# A nanobody interface with a Spo0A homolog

The target was the Stage 0 sporulation protein A homolog from Eubacteriales: MLKRKPVVLLIEDNENVNAANRQLLEREGYTVRIARSIAEAKRHTTGEEKVALLDIDLPDSDGLSFLPELCHLTDAVLVLSGNKEAAAMAVEGGAQGFIGKPYRLDELCRKVRTLVEPENAATAGRTQACQILPAFQQTKR

The starting nanobody, numbered sequentially along its chain, was: DVQLQESGGGLVQAGGSLRLSCAASGSILSFKRLGWWRQAPGKEREFVARILNLVERSLADSVKGRFTISIDSAENTLALQMNRLKPEDTAVYYCFAAGDRAYWGQGTQVTVSS

The predicted pose of the binder on its target:
């Protein structure tokens, strides 16, 4: 009877960031799961995730190389980075959006909600540099 | 609740071919994401191939040009044609289907001998 809460995956190694984002997103009605590394994400991503938040500034890993694989498994990926040049590379790799650091929590919330609730959550990000969704389309193809 | 069952795995010599099939207890056309993943012993799960929205095919770089993913709507199956197999392709292959929920098969072993 109860509607399942959409699952949001945080791929982030900083516990304070994870605690703050978890609290925000849970208040917004999501189930939040956390992976603290790319290796952990590879093991624990199930395919039920509506949005994955991928921090590509993780130490000792290249989050951009994981991005296409994550996009194949989850409904949508938002990339977070302090490097503004990463935005184009994130979209080329299949991301439905990009959030530059530092970011406001209301910006995070809005972008997640846009991907979870709208008609375009399935393949989001097509109309600019992304290949298949209106607001976040990839340039590929 | 959907169940996925893989078939077609086995032992094959390098350079050979295999065709994997995945039968679904519900309509395979109802899933937004359909795909194949694989896991070799001691390694993490690895993406192989996906169909998105029934039309957009993607393959991992390591299998492009050798593997083809397809849907047989008449048989209600997802297929993976694997050609020019290499020992590095040895793994358990899992069928994956997702929409509102995600489902995984139990896997089928593919072993490629040199």
């Amino acid at each position: 009877m109860l509607k399942r809460k959409p699952v949001v995956l945080l791929i982030e190694d900083n516990e304070n960031v994870n605690a703050a984002n978890r609290q925000l997103l849970e208040r917004e009605g999501y189930t939040v799961r956390i992976a603290r590394s790319i290796a952990e994400a590879k093991r624990h991503t199930t395919g039920e995730e509506k949005v994955a938040l991928l921090d590509i500034d993780l130490p000792d890993s290249d989050g951009l190389s994981f991005l296409p694989e994550l996009c194949h498994l989850t409904d949508a990926v938002l990339v977070l980075s302090g490097n503004k040049e990463a935005a184009a590379m994130a979209v080329e790799g299949g991301a439905q959006g990009f959030i530059g650091k530092p970011y406001r929590l209301d910006e995070l919330c809005r972008k997640v909600r846009t991907l979870v609730e709208p008609e375009n959550a399935a393949t989001a990000g097509r109309t600019q540099a992304c290949q298949i969704l209106p607001a976040f389309q990839q340039t590929k193809r | 609740d959907v169940q996925l069952q893989e078939s077609g795995g086995g032992l094959v010599q390098a350079g050979g071919s295999l065709r994997l099939s995945c039968a679904a207890s519900g309509s395979i056309l109802s899933f937004k994401r359909l795909g194949w993943w694989r896991q070799a012993p001691g390694k993490e799960r690895e993406f192989v191939a996906r169909i998105l929205n029934l039309v957009e095919r993607s393959l991992a770089d390591s299998v492009k040009g050798r593997f083809t993913i397809s849907i047989d709507s008449a048989e209600n199956t997802l297929a993976l044609q694997m050609n020019r197999l290499k020992p590095e392709d040895t793994a358990v292959y899992y069928c994956f289907a997702a929409g509102d929920r995600a489902y995984w098969g139990q896997g089928t072993q593919v072993t490629v001998s040199s």

Every structure and outcome here reflects how a prediction model saw the interface, and none was measured in a laboratory.

## CDR1 and target D75

Round 1 introduced K32R, R33Y, S58N and F96P into the nanobody, and predicted affinity fell sharply. In the starting template, binder K32 and R33 formed salt bridges with target D75, while F96 rested against target G47 and L73. The variant could not be placed reliably. Tyrosine's lack of charge and proline's backbone constraint were both plausible causes.

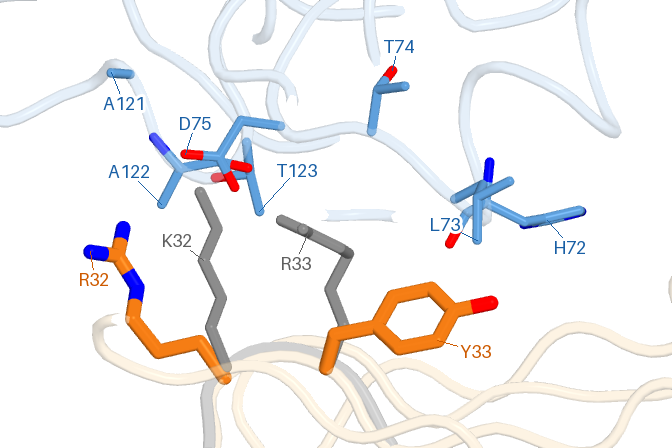
R33Y and K32R are overlaid on the template's pose near target L73, T74 and D75, with old side chains gray, new ones orange and target residues blue. Only one of the repeated predictions is pictured each time, with dashes for its possible hydrogen bonds; the discussion ignores those that don't recur across predictions.

Round 2 combined K32R, R101G and A102G, and was strongly disfavored by the calculation. Arginine preserved the positive charge facing target D75, but the glycines removed side chains that had met target R4, G47 and E48. No dependable binding geometry emerged to show which change mattered.

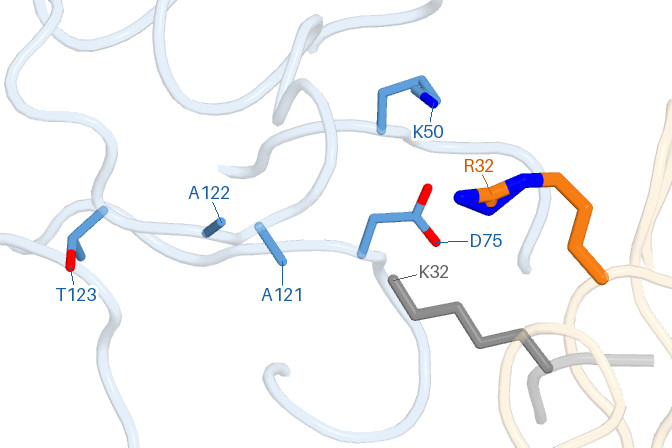
K32R is shown with target K50 and D75.

With K32L, R33S, R50F and S58V in round 3, computed binding went far down. The substitutions removed the positive partners of target D75, along with binder R50, which had hydrogen-bonded to the backbone of target C71. Losing these polar groups may explain why the nanobody found no settled position.

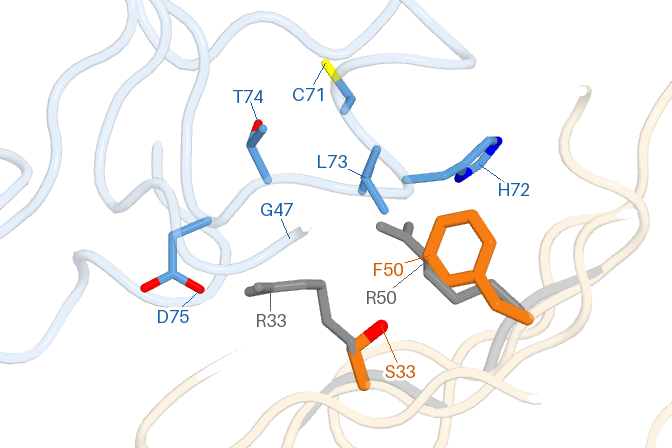
R33S and R50F are overlaid on the template's pose beside target C71, H72 and D75.

## CDR3 and the target's T46–E48 loop

Round 4 tested R101G and A102G alone, and the pair ranked much lower. Binder R101 had formed a salt bridge with target E48, and A102 had packed against G47 and E48 while its backbone hydrogen-bonded to E48. In this template, the glycines were enough to leave the pose uncertain, perhaps through lost contacts or added flexibility.

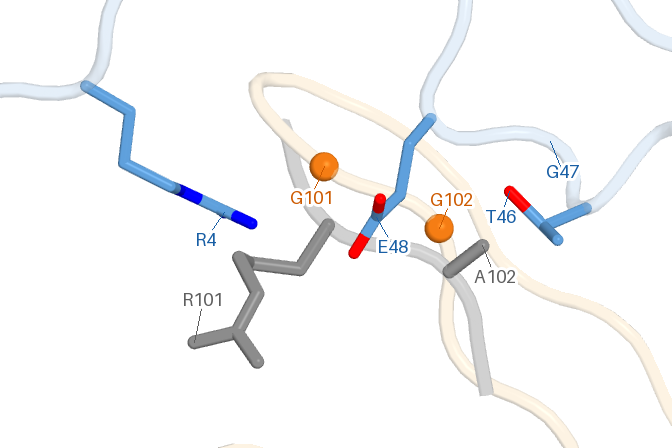
R101G and A102G are shown with target R4, G47 and E48.

Round 5, comprising K32D, L52K and A102G, was predicted to impair binding. Aspartate put a negative charge where lysine had paired with target D75, making repulsion a reasonable suspect. However, A102 also lost its methyl group, and the new contacts could not be resolved. Binder L52 had made no consistent contact.

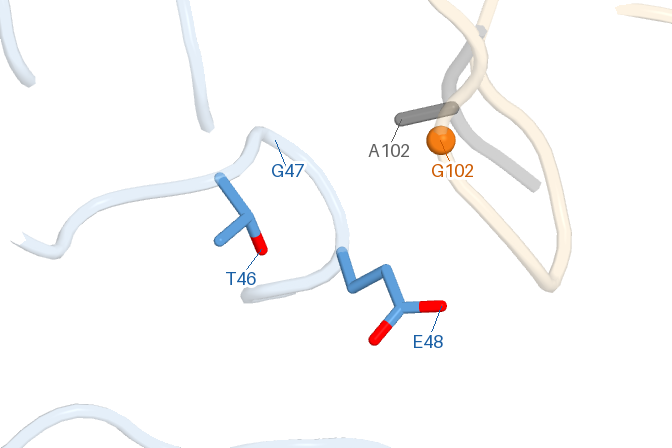
A102G is shown beside target T46, G47 and E48.

In round 6, R50L, A98H and A102L sent predicted affinity steeply down. Leucine could not reproduce the arginine's hydrogen bond to target C71, and the larger replacements for the alanines may have crowded the loop around target G47. Without a trustworthy pose, neither explanation could be confirmed.

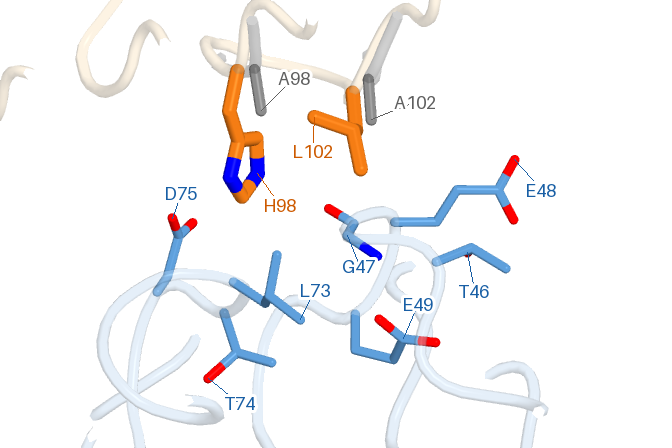
A98H and A102L are shown along target T46–E49.

The round 7 variant, L52I, S58G and F96W, ranked lower than the template. Tryptophan kept the packing against target G47 and L73 and added a hydrogen bond to the T46 backbone. Elsewhere, binder R33 traded a backbone partner, target G47, for T74, while R50 lost its bond to target C71 and R101 its salt bridge to E48. These losses may have outweighed the local gain.

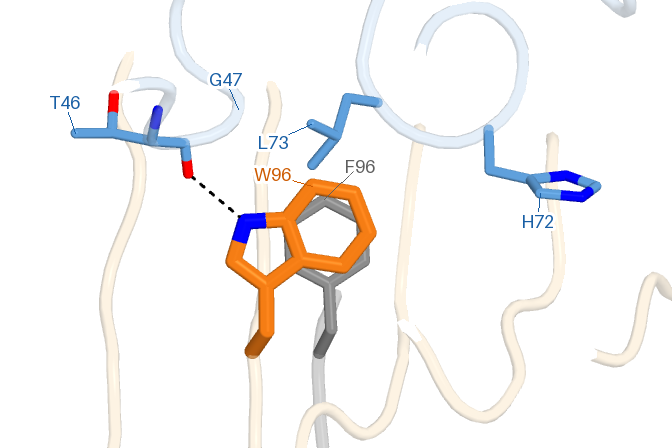
F96W is shown with target T46, G47 and L73.

## CDR2 and target H72

Round 8 brought N53G, E56R and S58T, and computed binding went down. Binder positions 53 and 56 had no lasting contact before or after, and threonine grazed target H72 as serine had. The salt bridge from binder R101 and the backbone bond from A102, both to target E48, disappeared. Contacts at the substituted sites did not explain this.

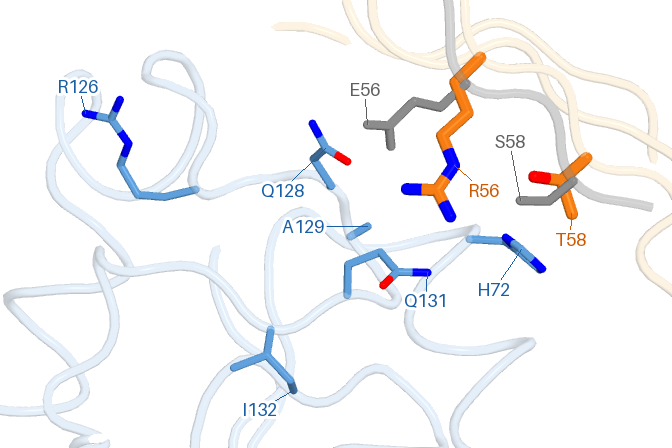
S58T and E56R are shown with target H72, R126 and Q128.

Round 9 brought R50K, L52V and F96L, and computed binding went up. Binder K50 kept the hydrogen bond to the target C71 backbone and the packing against H72, and added a hydrogen bond to H72. The shorter lysine may have suited this helical site, although its contribution was not isolated. Binder V52 made no steady contact, L96 only brushed target T46 and L73, and A102 lost its backbone bond to E48. This variant became the template.

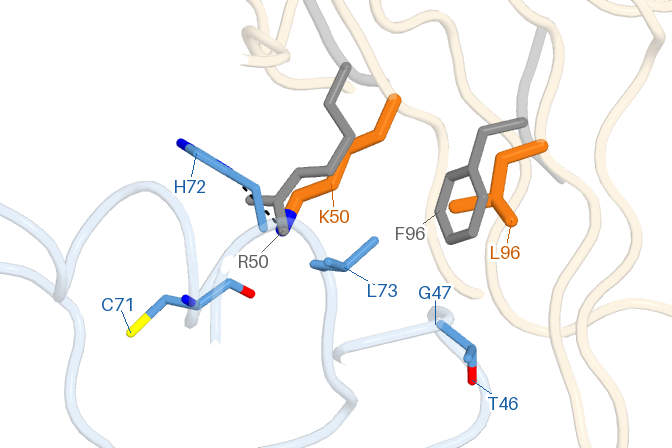
R50K and F96L are shown with target T46, C71, H72 and L73.

## The charged loops around target K50, D75 and R4

The substitutions of round 10, K32R and R57T, were predicted to improve binding. Like the lysine, binder R32 packed against target D75 and formed a salt bridge with it. It also reached the target E48 backbone and lay against target K50, despite their shared charge. Arginine's broad hydrogen-bonding group offered a likely explanation, since binder position 57 had no persistent contact in either form. Both substitutions were carried forward.

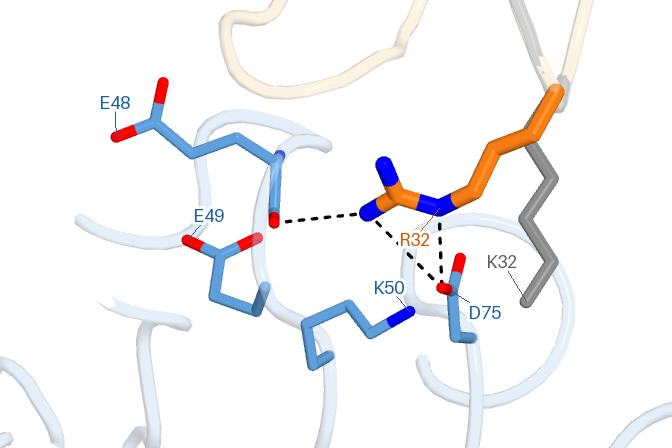
K32R is shown near target E48, K50 and D75, with the old binder overlaid on the new pose.

Round 11 combined E56P, S58A, R101G and A102G, and predicted affinity rose. In this template, binder R101 no longer bridged to target E48 but still lay against the like-charged R4, so removing it may have relieved repulsion at little cost. G101 and G102 only skimmed the target loop, without A102's packing and backbone bond to E48, and binder R45 lost its bond to the target T45 backbone. Binder A58 lightly touched target H72, while P56 made no stable contact. The contrast with round 4 could have reflected either the altered template or the accompanying substitutions. All four were kept.

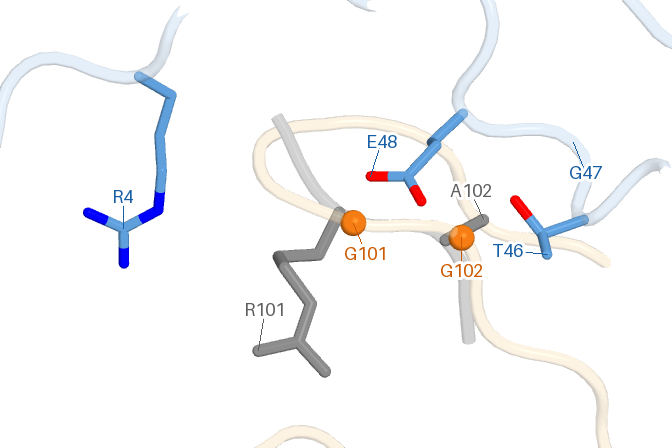
R101G and A102G are shown with target R4, T46, G47 and E48.

In round 12, R33L, K50R and D100E were heavily disfavored by the calculation. Binder R33 had paired with target D75 and hydrogen-bonded to the backbones of G47 and L73, whereas leucine merely packed against H72 and L73. The nanobody adopted a different pose, in which its R50 took over R33's partners and position 100 moved from target R4 to R141. This suggested that the site attracted arginine, but that supplying it from elsewhere was a poor substitute.

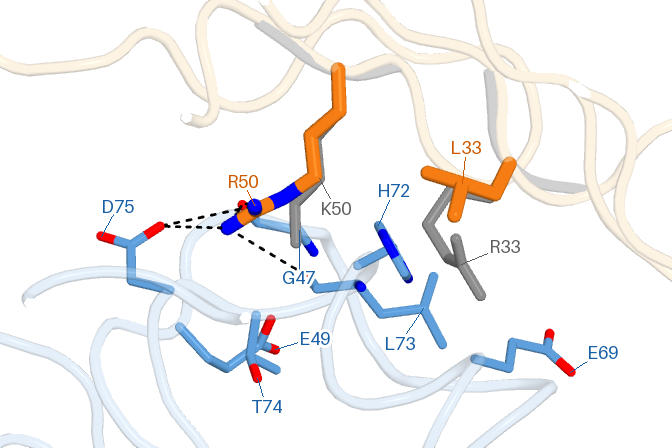
R33L and K50R are shown near target G47, H72, L73 and D75, with the old binder overlaid on the new pose.

Round 13 paired L96Y with D100E and ranked far lower. Binder L96 had made glancing contact with target T46, G47 and L73, and D100 had rested against R4. The variant had no well-defined pose. Bulk alone was a doubtful explanation, because phenylalanine and tryptophan had both fitted at position 96 in earlier backgrounds.

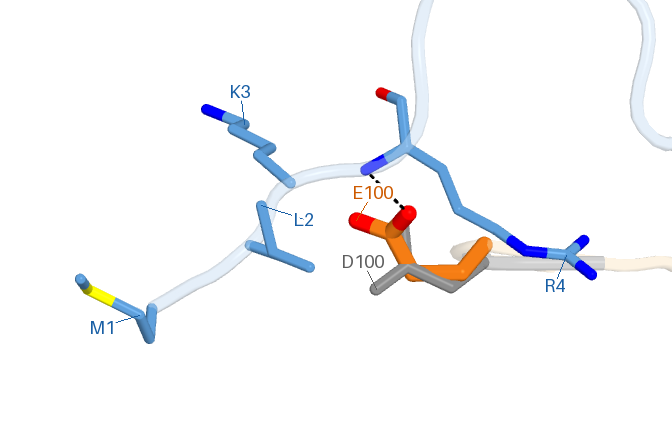
D100E is shown beside target M1–R4.

After R32K, D100E and G102K in round 14, predicted affinity fell markedly. Binder K32 kept the salt bridge to target D75 but lost arginine's other contacts. E100 gained a salt bridge to target R4, and K102 reached target L73 and the K42 backbone. The pose shifted, however, and the framework lost the contacts of W37 with target L73, E44 with K42, and W104 with the T46 backbone. The new interactions apparently did not compensate.

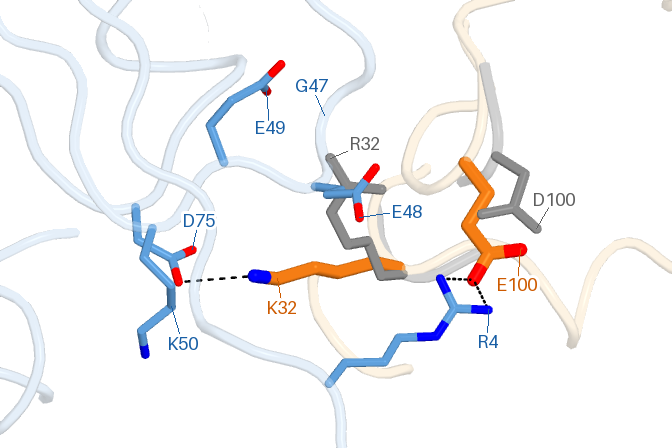
R32K and D100E are shown near target R4, E48 and D75, with the old binder overlaid on the new pose.

Round 15 introduced R32Y, G101N and G102T, which were predicted to impair binding severely. Tyrosine could not retain the salt bridge to target D75, and the other substitutions added side chains where glycines had skirted target T46–E48. Lost charge or crowding might have been responsible, but no reliable pose distinguished them.

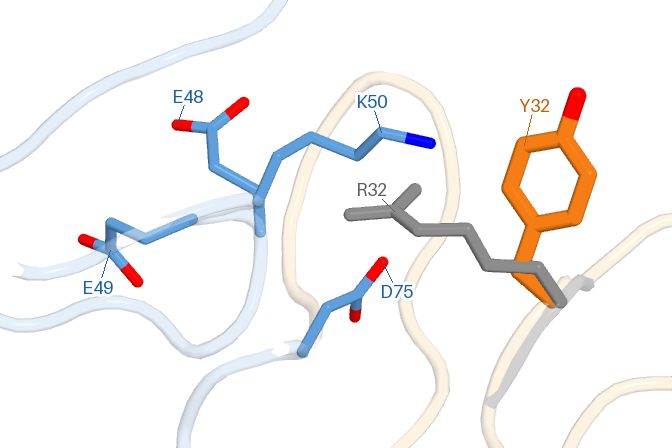
R32Y is overlaid on the template's pose near target E48, K50 and D75.

## The interface as a whole

The best design came from round 11 and carried K32R, R50K, L52V, E56P, R57T, S58A, F96L, R101G and A102G. It ranked far higher than the starting nanobody, and its interface was predicted with confidence.

Its sequence was: DVQLQESGGGLVQAGGSLRLSCAASGSILSFRRLGWWRQAPGKEREFVAKIVNLVPTALADSVKGRFTISIDSAENTLALQMNRLKPEDTAVYYCLAAGDGGYWGQGTQVTVSS

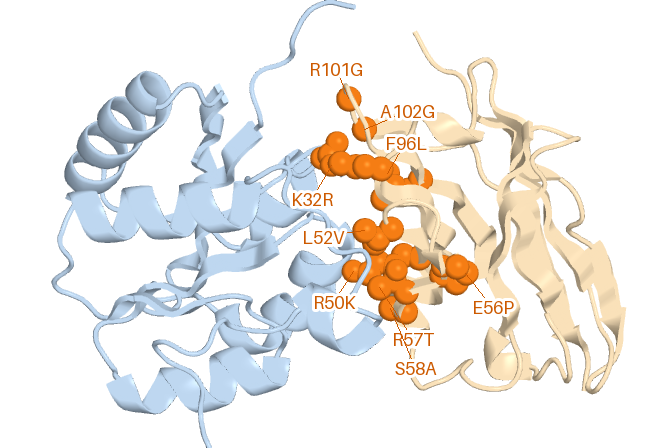
The final complex is shown with the target pale blue, the binder pale orange and side chains that differ from the start as orange spheres.

The predictions favored arginines at binder positions 32 and 33, where they paired with target D75 and hydrogen-bonded to nearby backbone. The preferred design also offered lysine at 50 to target H72 and aspartate at 100 to target R4. Its framework, never varied, set aromatic W37, F47 and W104 against the helix bearing target H72 and L73, and acidic E44 against target K42. Leucine at 96 and glycines at 101 and 102 were favored only in combination with other changes.

The calculations argued against variants that removed positive charge from 32 or 33, or that gained local contacts while displacing the framework. Every variant with glutamate at 100, or with a side chain larger than alanine at 102, also ranked lower, although neither change was tested alone.